Researcher: How does a minibinder hold on to a surface where exposed hydrophobic side chains sit right beside a cluster of charges? That is the problem at this site on a bacterial 8-oxo-dGTP diphosphatase.

The target is: MILPPKITAMVYCTRDRQVLLLKRTKPPFVGFWVAPGGKLEAGESPVQAAVREFAEETGLYAQDAVLRGIIRETSPVADWQWLMFMYRVTAFTGELLAAPPEGELIWVDIDRLPDLTLPDADRVFAPRLLADTPGVYEAVFTYDESKRLIDVWEHVP

The 93-residue starting binder is: GAVIDRAVRELLEIIDYLQQNFPDSAPFLLKHLAAELKFVKAMHDRGEMSAEDAKKRLRRTARALYRVLRNTGSTSGATQAAMATAQRIIDHR

Predicted starting complex, target first:
């Protein structure tokens, strides 16, 4: 039985052609670089969760947050179902935490993203979400039982 | 109850203080934290959120506000009092 998706909100924070990434310490994708973020809590909108998780995980305070993507990840595995709201942040204050609680943080040149260990879906959607084109990207990433990516449907605005 | 009502009031006062005295310090986050506090109070008042869950969310809000207060760099008595209030809420069981 396919269960309702877990709903998350994530932030691609950028400056000077760099993006802030977090190295995961918890499943899924331990050791992979991803956008900071996490699950929505009761009563939160996606942007509220994005801003809260970003501050908690990085120490930075977003001064904007623009929705850039809505990403569905799905599989035959009943509880491996995700709906992710992806935000872009280009203005912020604060300083990166010295001991970030969810994992190591780095500023990465966007052109060097292909050199990092990213989840397969993130390799596809990161260029879309980091482009300067207006609108909201949508996609469905479909995985098999072994969590290998087998299909991608995209709506490029 | 009375503990949750007091914490919500105190945390909203800290947000107001920050917005008035440090308007460029985390304004977007502060807006969302204020909404969080009002949601927690409303849900708890209606019996739709337990005191335990409400306190957990209030402590998290207090930690966020403590960081914003510290990052202002202010050493004023008002900032120190606000930080002490946030710390008390963080430590409350």
């Amino acid at each position: 039985m396919i269960l309702p998706p877990k709903i998350t909100a994530m932030v691609y924070c950028t400056r000077d052609r760099q993006v802030l990434l977090l190295k995961r310490t918890k499943p899924p994708f331990v050791g992979f670089w991803v956008a900071p973020g996490g699950k929505l809590e009761a009563g939160e909108s996606p942007v509220q969760a994005a801003v809260r998780e970003f501050a908690e995980e990085t120490g930075l305070y977003a001064q904007d947050a623009v929705l850039r993507g809505i990403i569905r990840e799905t599989s035959p595995v009943a509880d491996w179902q995700w709906l992710m709201f992806m935000y872009r942040v280009t203005a912020f204050t604060g300083e990166l935490l010295a001991a970030p609680p969810e994992g190591e943080l780095i500023w990465v040149d966007i052109d060097r993203l292909p050199d990092l260990t990213l989840p397969d879906a993130d390799r596809v959607f990161a260029p879309r979400l980091l482009a300067d084109t207006p609108g909201v990207y949508e996609a469905v990433f479909t995985y098999d039982e072994s969590k290998r990516l087998i299909d991608v449907w995209e709506h490029v605005p | 109850g009375a503990v949750i009502d007091r914490a919500v009031r105190e945390l909203l006062e800290i947000i107001d203080y920050l917005q008035q005295n440090f308007p460029d310090s985390a304004p977007f986050l502060l807006k969302h934290l204020a909404a969080e506090l009002k949601f927690v109070k409303a849900m708890h008042d209606r019996g739709e959120m337990s005191a335990e869950d409400a306190k957990k969310r209030l402590r998290r809000t207090a930690r966020a506000l403590y960081r914003v207060l510290r990052n202002t760099g202010s050493t004023s008595g008002a900032t120190q009092a606000a930080m002490a209030t946030a710390q008390r809420i963080i430590d409350h069981r």

Modeller: Every structure and outcome here is a computed prediction, not a measurement. At the start, the binder's second helix lays F28 and L29 against target V51, with H32 and F39 making contact further along. Its third helix brings R57 and R60 to the acidic region around target E41 and E56, while binder V68 and N71 meet target Y61.

Researcher: Does the substitution F28L make the binder less effective?

Modeller: No, it is predicted to be far more effective, and this candidate becomes the current lead. Leucine keeps phenylalanine's contacts with target V51, A62, Q63 and D64, giving up A65. Binder P27 now touches target Q63, while binder R60 stops packing against target E56. The smaller side chain may let the helix settle more comfortably.

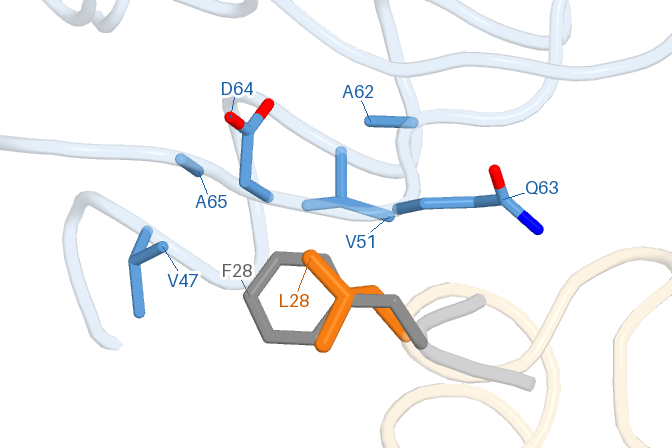
F28L beside target V47, V51, A62, Q63, D64 and A65, with the old side chain gray, the new one orange and target residues blue. Only one of the repeated predictions is pictured each time, with dashes for its possible hydrogen bonds; only those that persist from model to model count as bonds in the text.

Researcher: If the current lead acquires L29V, which way does binding move?

Modeller: Sharply downward, by prediction. Leucine lies against target V51, A55 and Y61, whereas valine misses A55. It is probably too short to fill this space, and its early branching suits a helix less well.

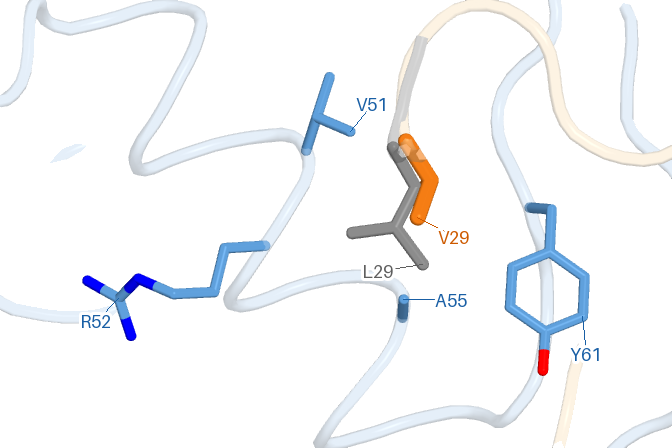
L29V with target V51, R52, A55 and Y61.

Researcher: Give me a call on A26V: keep, cut, or indifferent?

Modeller: Cut; predicted binding worsens. This loop alanine rests on target Y61, but valine finds no lasting partner. Binder P27 shifts from target Q63 to Y61, and the loop's backbone hydrogen bonds to target Q63 and T93 disappear, although binder L28 gains one to target A62. The extra bulk seems to displace the loop.

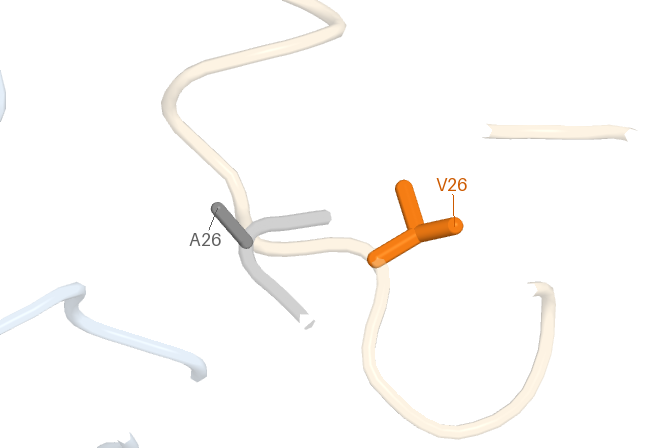
A26V, with the old binder laid onto the new pose and no target residue near enough to draw.

Researcher: Does R60L weaken the binder?

Modeller: Yes, greatly, in the prediction. Arginine forms salt bridges with target E41 and E56, despite the nearby positive charge of target R52. The leucine candidate cannot be placed reliably on the target, so blaming the lost charge pairing is an inference.

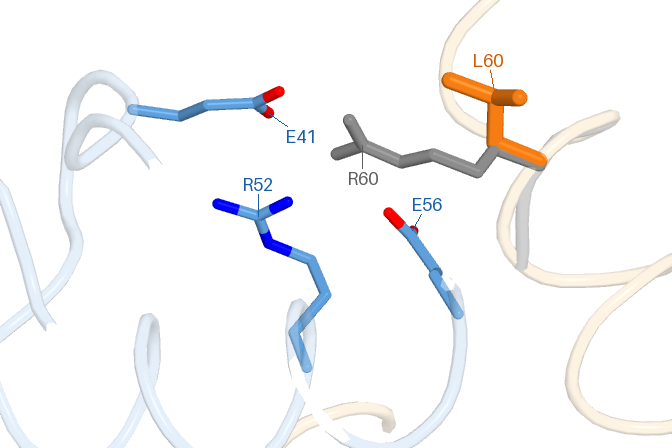
R60L laid onto the earlier design's pose, with target E41, R52 and E56.

Researcher: Suppose the current lead takes R57P. Where does binding go?

Modeller: Far downward, most likely. Arginine pairs with target E41 and hydrogen-bonds to the backbone of target A42, while proline holds on to neither. Lacking a backbone amide hydrogen, it may also disturb the third helix.

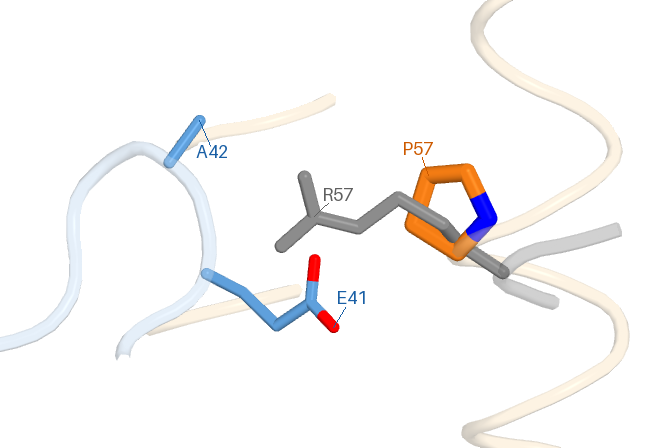
R57P with target E41 and A42.

Researcher: Keep, cut, or indifferent on D24N?

Modeller: Indifferent; computed binding is about level, so D24 stays. Either residue hydrogen-bonds to target Q63 through its own backbone, which may be why the charge at this loop position matters little.

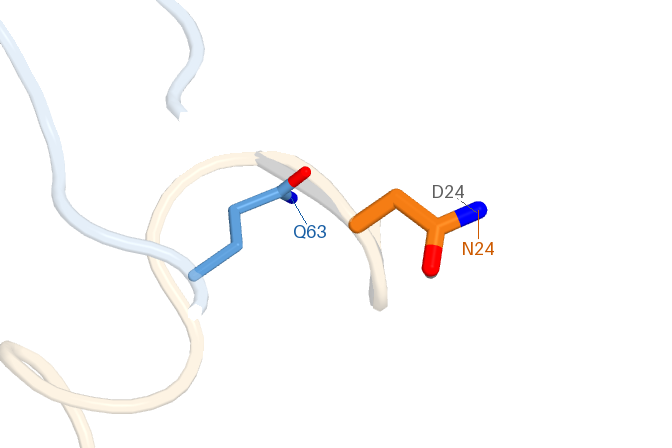
D24N with target Q63.

Researcher: Is the binder less effective with R57W?

Modeller: Yes, it is expected to be much less effective. Tryptophan leans against target E41, but the salt bridge and the hydrogen bond to target A42 are gone. A large contact surface apparently cannot replace those polar interactions.

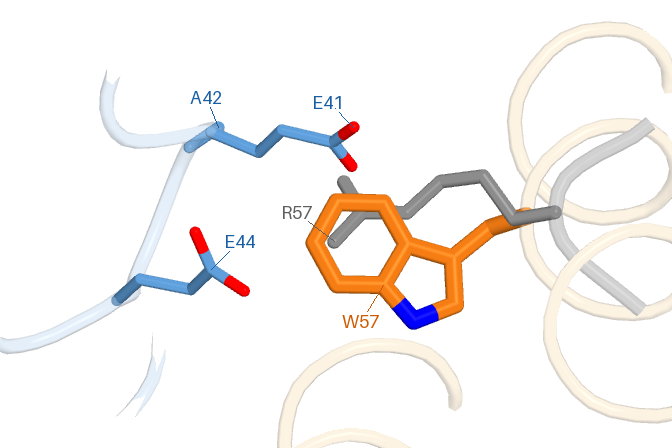
R57W with target E41, A42 and E44.

Researcher: Which direction would V68F move binding?

Modeller: Probably nowhere; the prediction stays about flat, and the current lead retains valine. Both side chains reach from the third helix to target Y61. There seems to be room for a ring, but it finds no additional partner.

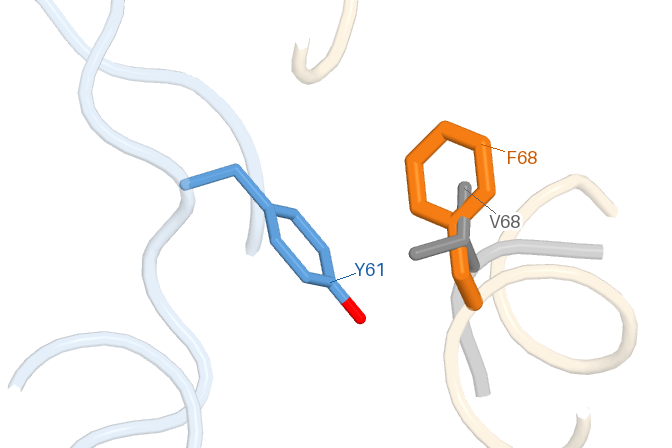
V68F with target Y61.

Researcher: What is your call on L29M?

Modeller: Cut; modelled binding falls. Methionine still touches target V51 and Y61 but trades A55 for R52. Binder N71 loses its hydrogen bond to target Y61, though binder E36 no longer sits near the like charge of target E44. Both valine and methionine miss target A55, suggesting that leucine's shape matters beyond its hydrophobicity.

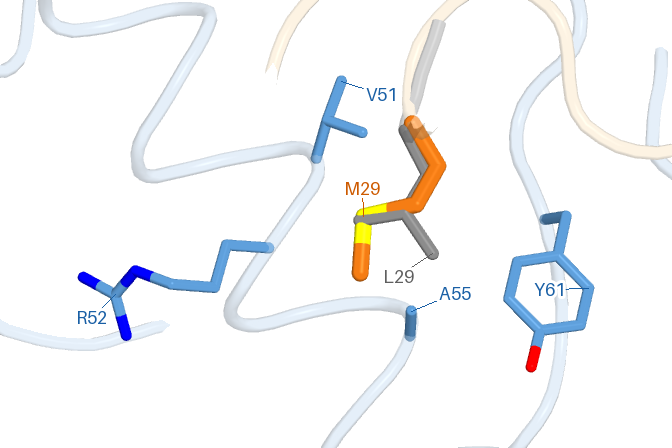
L29M with target V51, R52, A55 and Y61.

Researcher: Does K38R cost the binder anything?

Modeller: No; it is predicted to be about equally effective, and K38 stays. This second-helix position makes no persistent target contact with either residue, and the substitution preserves its charge.

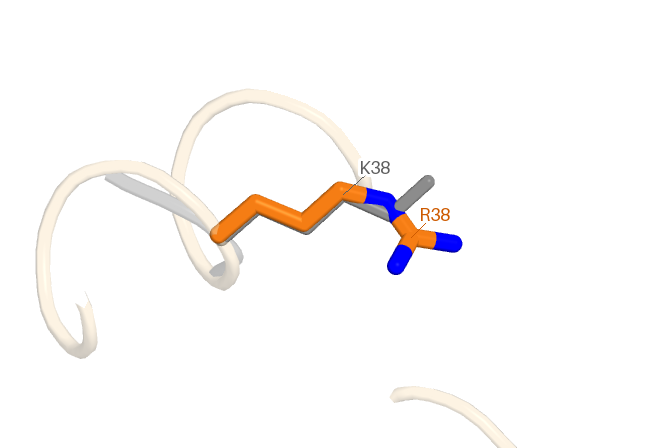
K38R, with no target residue close enough to show.

Researcher: If the current lead had R60Q, where would binding head?

Modeller: Downward, by prediction. Glutamine only grazes target E41, and the salt bridges to target E41 and E56 vanish. The hydrogen bond from binder N71 to target Y61 also goes, as does the close approach of binder E36 to target E44. Taken with R60L, this suggests that the position needs a positive charge, with polarity alone falling short.

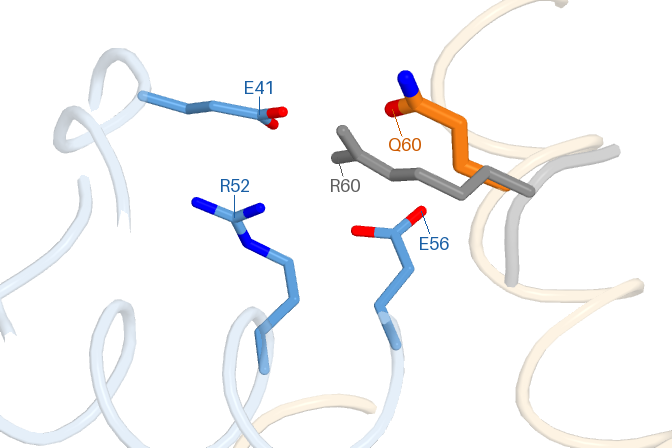
R60Q with target E41, R52 and E56.

Researcher: And L28N: keep, cut, or indifferent?

Modeller: Cut; predicted binding drops steeply. Asparagine replaces leucine's packing around target V51 with hydrogen bonds to the backbone of target A62 and Q63. Meanwhile, binder D24 and P27 let go of target Q63, and binder S25 of target T93. The new bonds apparently do not repay the lost hydrophobic contact and loop support.

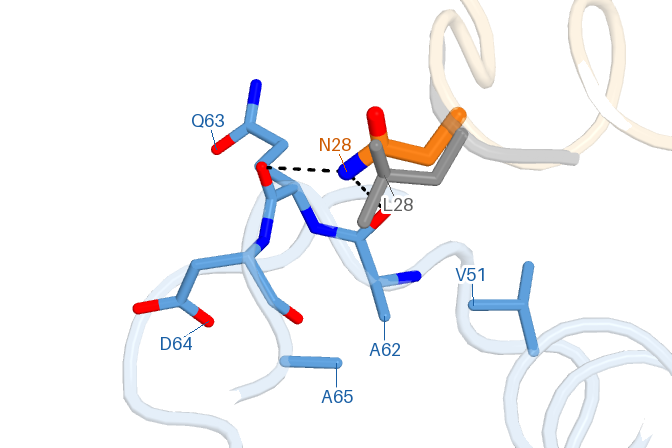
L28N with target V51, A62, Q63, D64 and A65.

Researcher: Does S25L make the binder less effective?

Modeller: No, more effective in the prediction, so this candidate is now the current lead, carrying F28L too. Serine offers only a backbone hydrogen bond to target T93. Leucine preserves it and adds packing against target Y61, a plausible source of the gain. It also takes over the backbone bond to target Q63 from binder D24, while binder L28 loses touch with target A62.

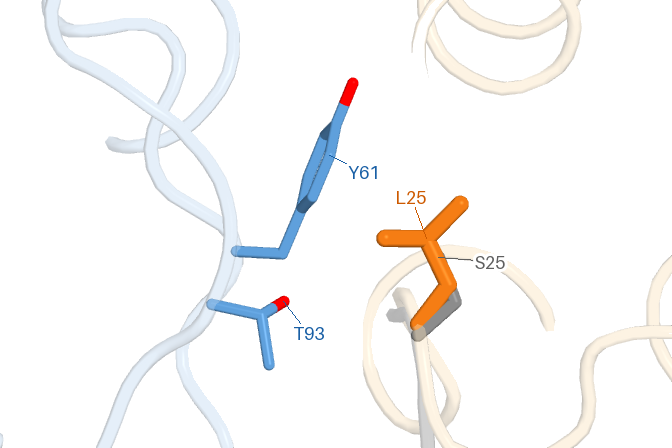
S25L with target Y61 and T93.

Researcher: Imagine adding V68K. Which way does binding move?

Modeller: A long way down, according to the prediction. Valine sits against target Y61, but the lysine candidate has no dependable bound arrangement to inspect. Since phenylalanine is tolerated, the likely trouble is putting a charge into a hydrophobic contact.

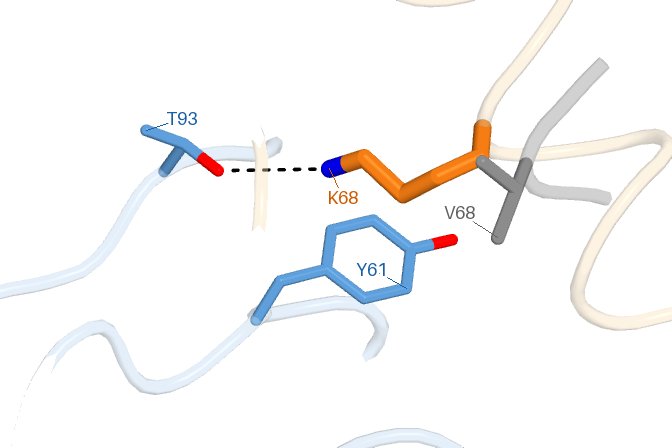
V68K with target Y61 and T93.

Researcher: How do you call L28K?

Modeller: Cut; computed binding weakens. Lysine still lies along target Q63 and D64 but loses V51, and a regained salt bridge from binder R60 to target E56 does not make up the difference. As with asparagine, the missing hydrophobic contact may be responsible.

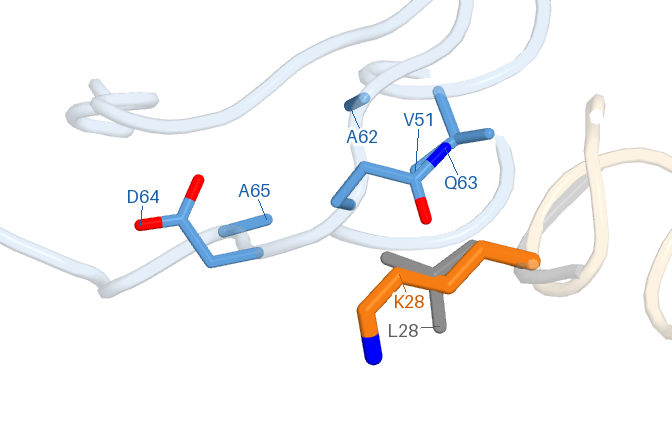
L28K with target V51, A62, Q63, D64 and A65.

Researcher: Does A64L impair binding?

Modeller: No, predicted binding improves, and the substitution joins the current lead. Alanine on the third helix has no regular partner, whereas leucine reaches target E56. Binder R60 regains its salt bridge to that glutamate, binder L28 touches target A62 again, and the backbone bond to target Q63 returns from binder L25 to D24. Leucine may fill a gap and steady the neighbouring charge pair.

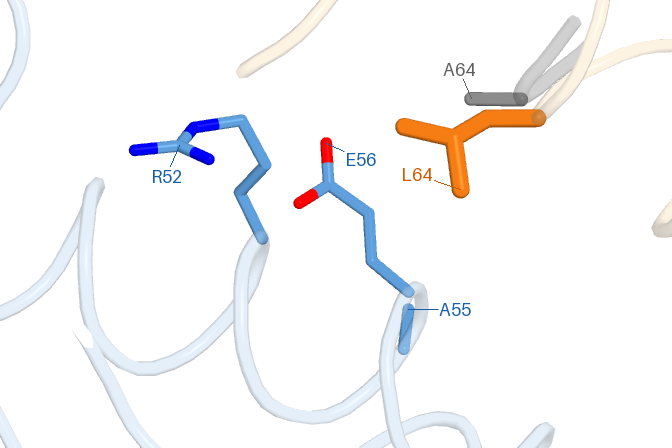
A64L with target R52, A55 and E56.

Researcher: With D53E added, where would binding go?

Modeller: Probably nowhere; it is modelled as roughly unchanged, so D53 stays. Aspartate on the third helix makes no sustained target contact, while the longer glutamate comes near target E41. Those like charges might repel, but no clear penalty appears.

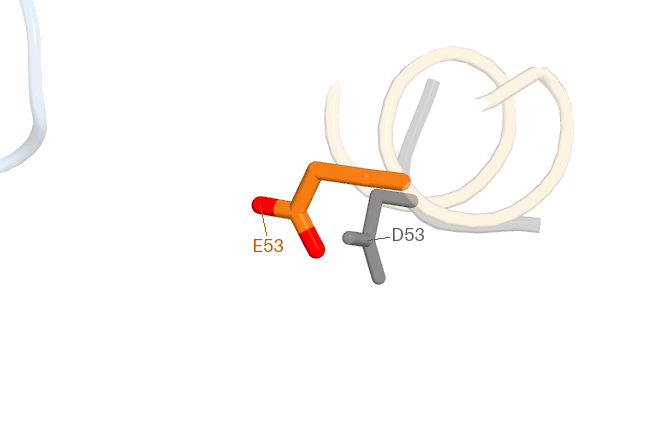
D53E, with no target residue drawn.

Researcher: Which candidate ranks best overall?

Modeller: The one combining S25L, F28L and A64L. It is predicted to bind far better than the start, and its interface is modelled with confidence.

Its sequence is: GAVIDRAVRELLEIIDYLQQNFPDLAPLLLKHLAAELKFVKAMHDRGEMSAEDAKKRLRRTARLLYRVLRNTGSTSGATQAAMATAQRIIDHR

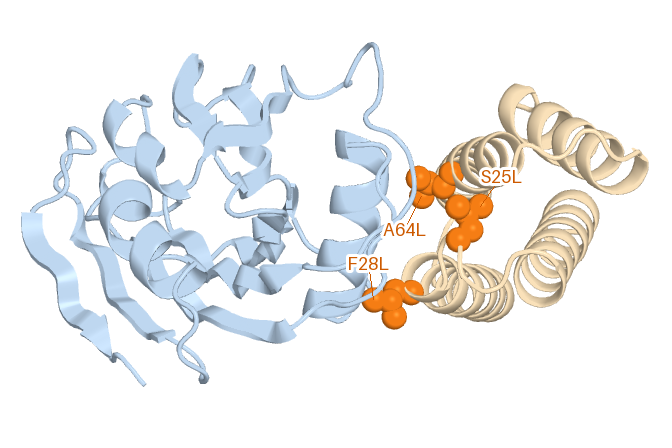
The whole final complex, with the target pale blue, the binder pale orange and the side chains changed by S25L, F28L and A64L as orange spheres.

Researcher: So what does this target want from a binder?

Modeller: The predictions favor closely fitted hydrophobic side chains over target V51, A55 and Y61. That means leucine at binder positions 28 and 29, with L25, a small A26 and a nonpolar residue at 68 gathered around the target tyrosine. On the acidic side, they favor arginine at binder position 60 to pair with target E41 and E56, arginine at 57 to reach the backbone of target A42, and leucine at 64 against target E56. Binder H32, F39, R67 and N71 also make contact, but no substitution tests them, and conservative changes at binder positions 24, 38 and 53 make little difference.

In the binder, the predictions argue against phenylalanine or polar side chains at 28, valine or methionine at 29, extra bulk at 26, lysine at 68, and giving up the arginine at either 57 or 60.